Side-chain changes in a nanobody against a glutaredoxin family protein

The target, from Gracilibacillus thailandensis: MKGENVMKQVILYSSDHCIFCVKMKEWLKQNQISYIDKNLKKREYSQELKQYNAVGIPFILIIDNKTNDKKIVQGFQPDLVKKYLND

The starting nanobody, numbered sequentially rather than by an antibody scheme: EVQLQASGGGLVQAGGSLRLSCAASGRTISTYDMAWFRQAPGKEREFVTAIGSNPRYTSYTDSVKGRFTISRDNAKNTVYLEMNSLKPEDTAVYYCATARPPPGGFFYLEQGVEYWGQGTQVTVSS

Structure prediction before any mutation:
């Protein structure tokens, strides 16, 4: 079942100063997971996080493009990211 | 309910040092992550540093790394911020804050704060 859901979009909200965000980017790269980086230096991205009631970063939004279903991972939780990508 | 009392602010010359204290009451803070935020005039409040309920885990915004040190003393229900090599751009009201730790390690946003202290003014003159 690996790689069969290419219709999922991964969005990472991050800051350059966040060590856990750096670790998450490294993990995503090592696992060949494509993602959109939304760096919080842009004010519009911090406003998006307010809508999700986010506590902090790294904050990952995984969207199933077929159903528009959304899954959220808060903090450095690579196993949960992997689970949601494979569901 | 947690009440947070920040103190130790003041006026200091550039290159100087200050030590801020944040005494908590109402609940023990040993299981909470604790953080310092600051707000300069005309700017939004920004994250400065946090210390985990496990005090091995600390994080700092880049502009204060190597100059500021966060610590905690759970027996005194208190968090400290040691500020060295102070610069005029460090001038701000400093707020201590609590948050519940999420799994996996975390850099806190203001909206994730559960309880705020009232702040203490730090002014750094050149």

The site centred on two target loops, Ala54 to Pro58 and Gly75 to Gln77, with His17 and Cys18 nearby. The nanobody's CDR3 made most of the starting contacts, including backbone hydrogen bonds to target Val55, Ile57 and Phe76. All structures and binding effects here were computed, not measured.

1. The change examined was p.Leu109Pro: predicted binding worsened. In CDR3, Leu109 had rested against target Leu49, Val55 and Gly56 and formed a backbone hydrogen bond with Val55. Proline lacks an amide hydrogen and restricts the backbone, which may explain why the mutant could not be placed reliably.

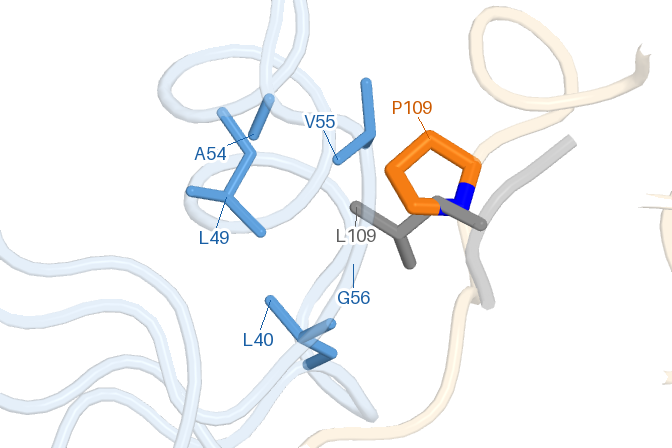
p.Leu109Pro near target Leu49, Val55 and Gly56, with the old side chain gray, the new one orange and target residues blue. The close-ups each come from a single predicted structure, whose polar contacts are dashed; only those that persist from model to model count as bonds in the text.

2. The p.Phe107Tyr mutant was predicted to bind about as well as the running best, still the starting design. This CDR3 position kept its packing and backbone bond with target Ile57 but lost contact with Cys18. The added hydroxyl found no partner.

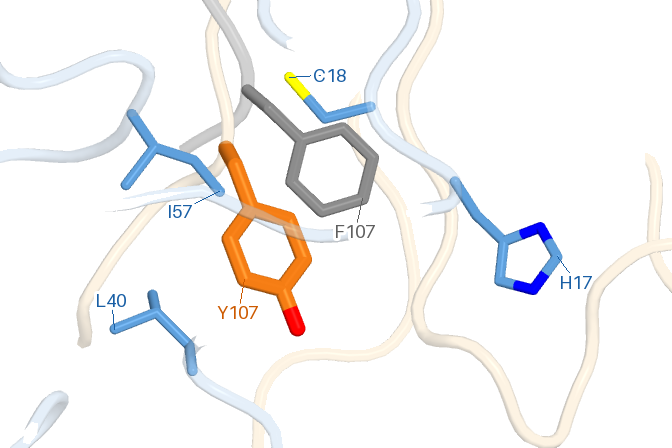
p.Phe107Tyr near target Cys18 and Ile57.

3. Placing p.Phe106His in the running best left modelled binding about where it was. Phe106, in CDR3, had lain against target Val55, Gly56, Gln74 and Gly75. Histidine instead touched Phe20 and made a backbone bond with Ile57, apparently a fair exchange. It was not kept.

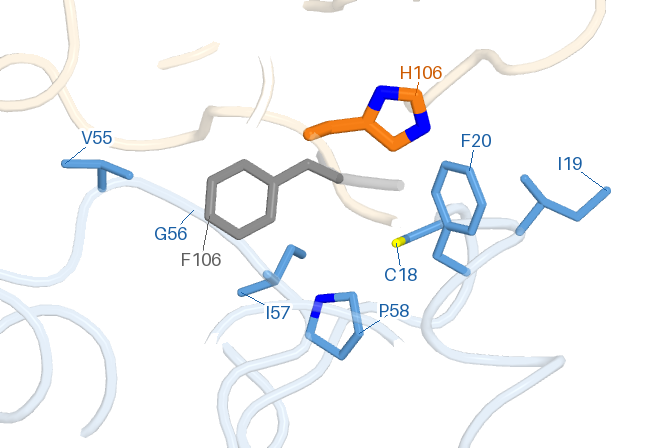
p.Phe106His near target Phe20, Val55, Gly56 and Ile57.

4. With p.Gly112Ile, predicted binding worsened. Gly112, in CDR3, had only grazed target Ala54 and Val55, and the mutant had no dependable pose. A branched side chain may have crowded this spot or denied the loop a shape that glycine allowed.

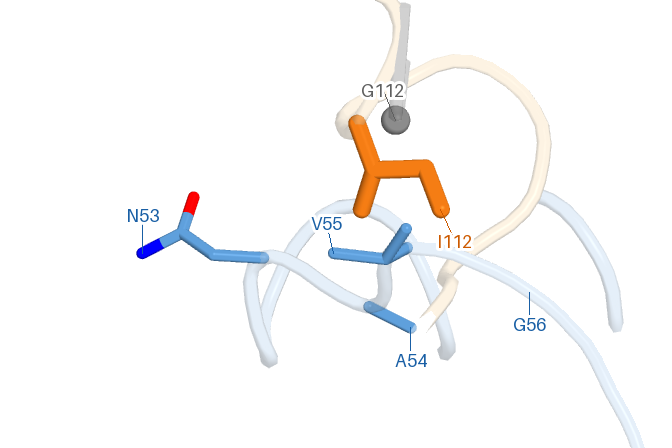
p.Gly112Ile, laid onto the earlier design's pose, near target Ala54 and Val55.

5. The p.Phe107Ile mutant was a stronger predicted binder and became the running best. Isoleucine gave up the contacts with target Cys18 and Ile57, backbone bond included, and merely brushed Val55 and Gly56. Elsewhere, binder Gln111 left target Lys50, framework Glu44 formed a salt bridge with that lysine, and binder Tyr60 gained a backbone bond with target His17. The benefit probably came from a resettled interface rather than from isoleucine's own contacts.

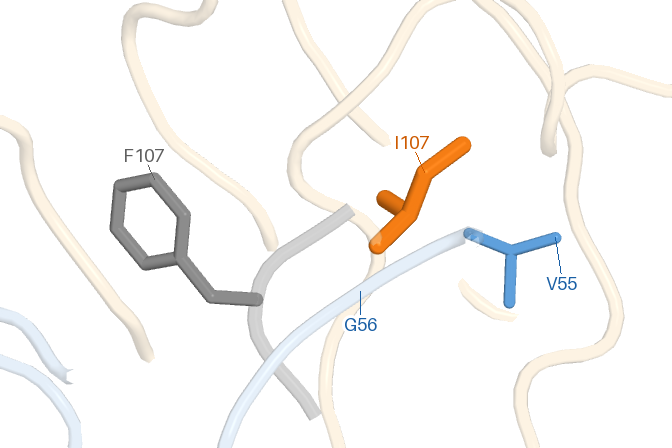
p.Phe107Ile near target Val55 and Gly56, with the old binder laid onto the new pose.

6. In the running best, p.Gly105Arg shifted predicted binding unfavorably. This CDR3 glycine had lightly touched target Phe20, Ile57, Pro58 and Gly75. Arginine leaned on Phe20 and made a backbone bond with Phe76, but the pose moved. Although binder Phe106 and Ile107 gained contacts, the Glu44 salt bridge and CDR2 contacts with target Phe20 and His17 disappeared. The long side chain may have been too large for the existing arrangement.

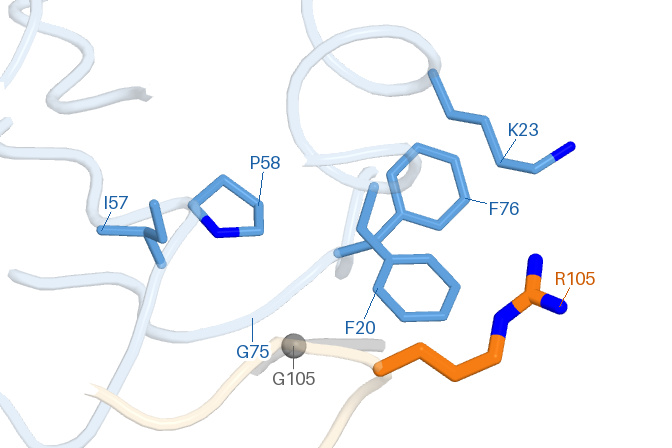
p.Gly105Arg near target Phe20, Ile57, Gly75 and Phe76.

7. The change here was p.Gly112Ser: predicted binding worsened sharply. Glycine had sat at the edge of target Val55, and no trustworthy pose emerged with serine. Since a small polar residue failed as well as isoleucine, bulk alone seemed an unlikely cause.

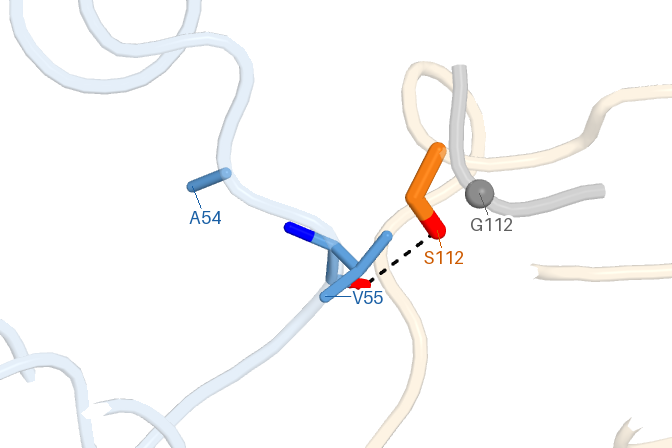
p.Gly112Ser near target Ala54 and Val55.

8. The p.Ser59Tyr mutant was expected to bind more strongly and became the running best. Ser59, in CDR2, had hydrogen-bonded to the backbone of target His17 and touched Cys18. Tyrosine hydrogen-bonded to Ser15 and packed against Ser15, His17, Cys18 and Ile57, its ring and hydroxyl plausibly suiting this partly polar patch. Binder Tyr60 lost its bond with His17, but a potentially repulsive approach of binder Asp62 to target Asp16 also vanished.

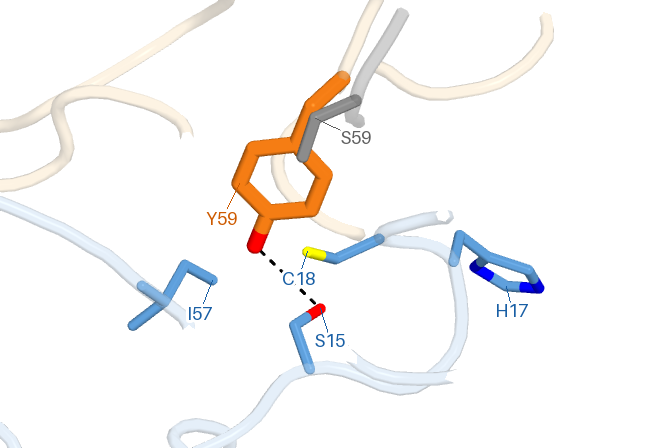
p.Ser59Tyr near target Ser15, His17, Cys18 and Ile57.

9. Introducing p.Pro103Ser moved modelled binding strongly for the worse. Pro103, in CDR3, had only skimmed target Gln74 to Gln77, yet the mutant's placement was uncertain. Such light contacts did not explain the loss; proline's rigidity may have held the loop in shape.

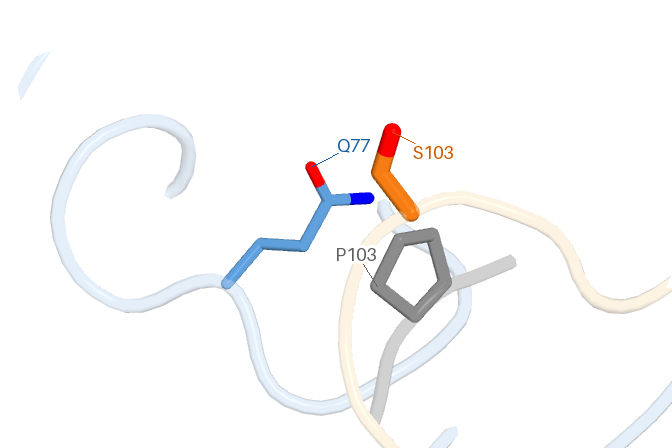
p.Pro103Ser near target Gln77.

10. With p.Gly104Leu, predicted binding fell steeply. This CDR3 glycine had formed a backbone bond with target Phe76, and the mutant had no reliable pose. So close an approach between main chains may have left no room for leucine.

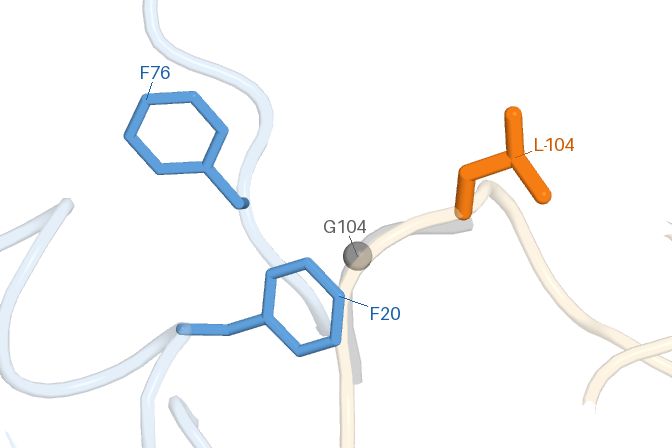
p.Gly104Leu near target Phe20 and Phe76.

11. The p.Pro102Ile mutant was a stronger predicted binder and became the running best. Pro102, in CDR3, had scarcely reached target Val55, whereas isoleucine packed against both Val55 and Gln74. Binder Leu109 also gained contact with Val55, while binder Tyr57 lost target Ile19. Better burial of the hydrophobic valine likely outweighed that loss.

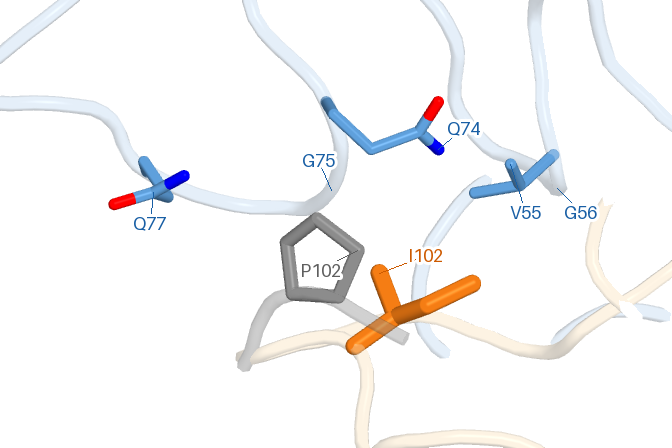
p.Pro102Ile near target Val55 and Gln74.

12. Placed in the running best, p.Phe106Leu shifted predicted binding far downward. By now Phe106 lay against target Cys18, Ile19 and Phe20 and made a backbone bond with Ile57. Leucine kept the bond but lost the packing, although binder Tyr57 regained Ile19. A flat ring, which histidine had preserved in the starting design, seemed to matter more than hydrophobicity alone.

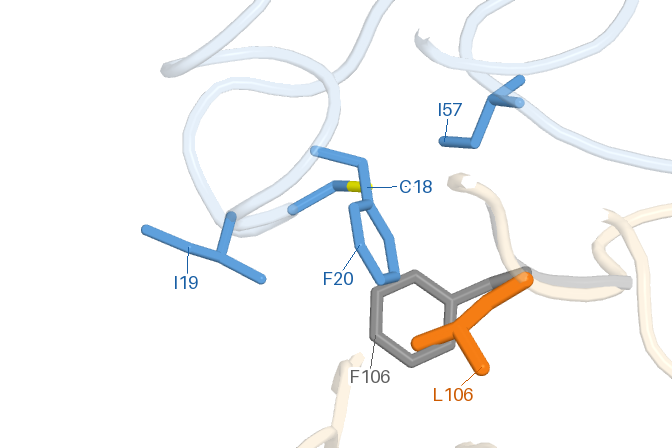
p.Phe106Leu near target Cys18, Ile19, Phe20 and Ile57.

13. The change p.Gly112Ser was examined again in the updated running best: predicted binding worsened greatly. Where glycine had hardly touched target Val55, serine packed against it and hydrogen-bonded to its backbone. However, binder Leu109 lost both its packing and its backbone bond there, suggesting that a side chain at 112 disturbed a more valuable contact.

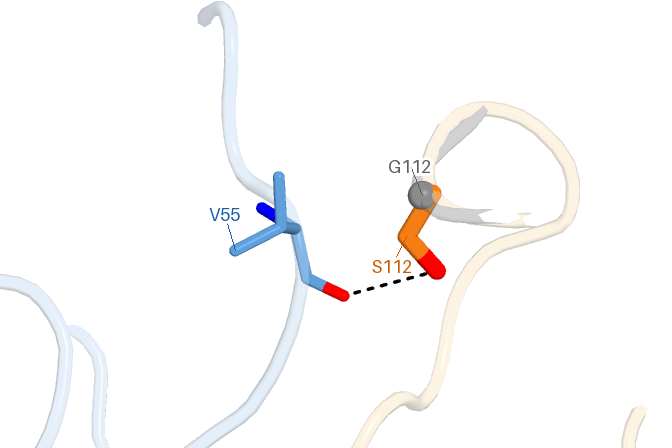
p.Gly112Ser near target Val55.

14. The p.Phe106Met mutant was a weaker predicted binder than the running best. Methionine kept target Phe20 and the Ile57 backbone bond but lost Cys18 and Ile19, while binder Tyr57 again picked up Ile19. Its longer reach may explain why it cost less than leucine, though it still did not replace the ring.

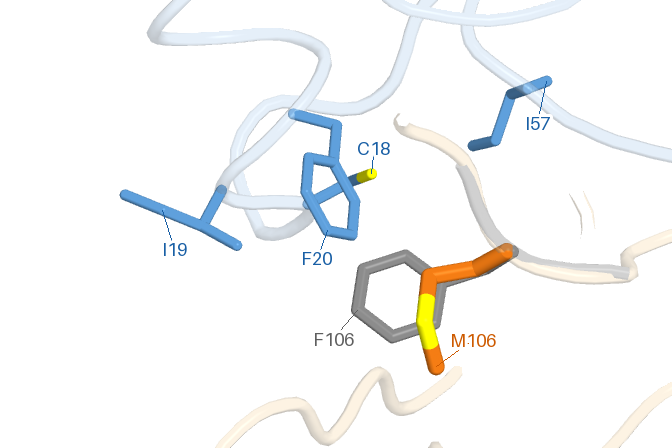
p.Phe106Met near target Cys18, Ile19, Phe20 and Ile57.

15. Putting p.Tyr108Trp into the running best shifted computed binding unfavorably. Tyr108, in CDR3, had packed against target Leu40, Gly56 and Ile57, with a backbone bond to Val55. Tryptophan retained all of this and added Ser46, so the contacts did not account for the decline.

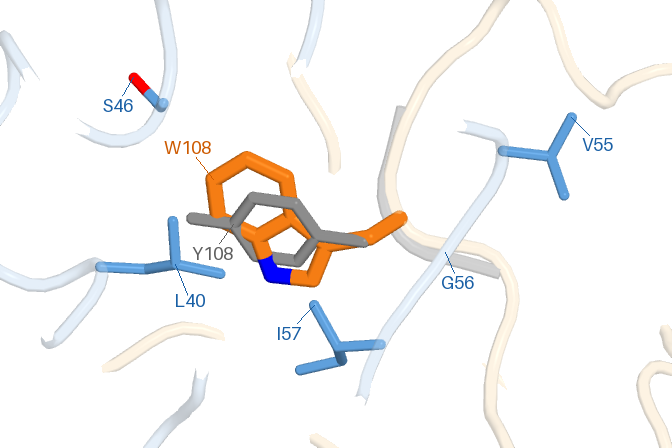
p.Tyr108Trp near target Leu40, Ser46, Gly56 and Ile57.

16. With p.Gly105Asn, predicted binding roughly held. In place of glycine's light contacts, asparagine hydrogen-bonded to target Gln74 and the Ile57 backbone and packed against Gln74 and Gly75. Binder Pro103 gained target Gln77 and binder Ile107 gained Val55, but binder Ile102 lost Val55. Gains and losses apparently cancelled, and the change was not kept.

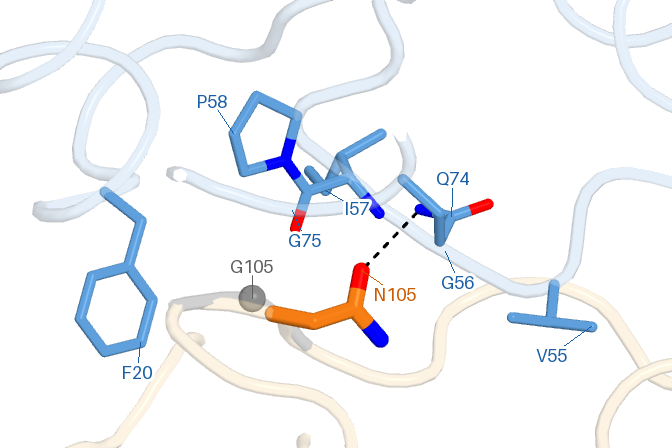
p.Gly105Asn near target Ile57, Gln74 and Gly75.

The best design carried p.Ser59Tyr/p.Pro102Ile/p.Phe107Ile, had a confidently modelled interface and was predicted to bind far better than the start.

Its sequence: EVQLQASGGGLVQAGGSLRLSCAASGRTISTYDMAWFRQAPGKEREFVTAIGSNPRYTYYTDSVKGRFTISRDNAKNTVYLEMNSLKPEDTAVYYCATARPIPGGFIYLEQGVEYWGQGTQVTVSS

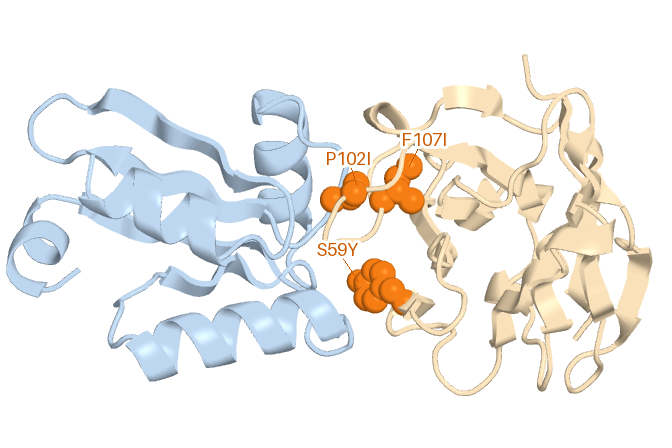
The final complex, with the target pale blue, the binder pale orange and side chains differing from the start as orange spheres.

For this target, the predictions favored a CDR3 whose backbone paired with the target's: Gly104 with Phe76, Phe106 with Ile57, and Tyr108 and Leu109 with Val55. They favored an aromatic ring at binder 106 against target Cys18 to Phe20, tyrosine over tryptophan at 108, and aliphatic side chains at 102 and 109 around target Val55. Isoleucine was preferred to a ring at 107, probably for indirect reasons. Outside CDR3, binder Tyr59 suited the patch around target Ser15 and His17, and binder Glu44 paired with target Lys50.

The predictions argued against replacing binder Pro103, Gly104 or Gly112, and against proline at 109, arginine at 105, and leucine or methionine at 106. New contacts alone were a poor guide, particularly when they displaced existing ones.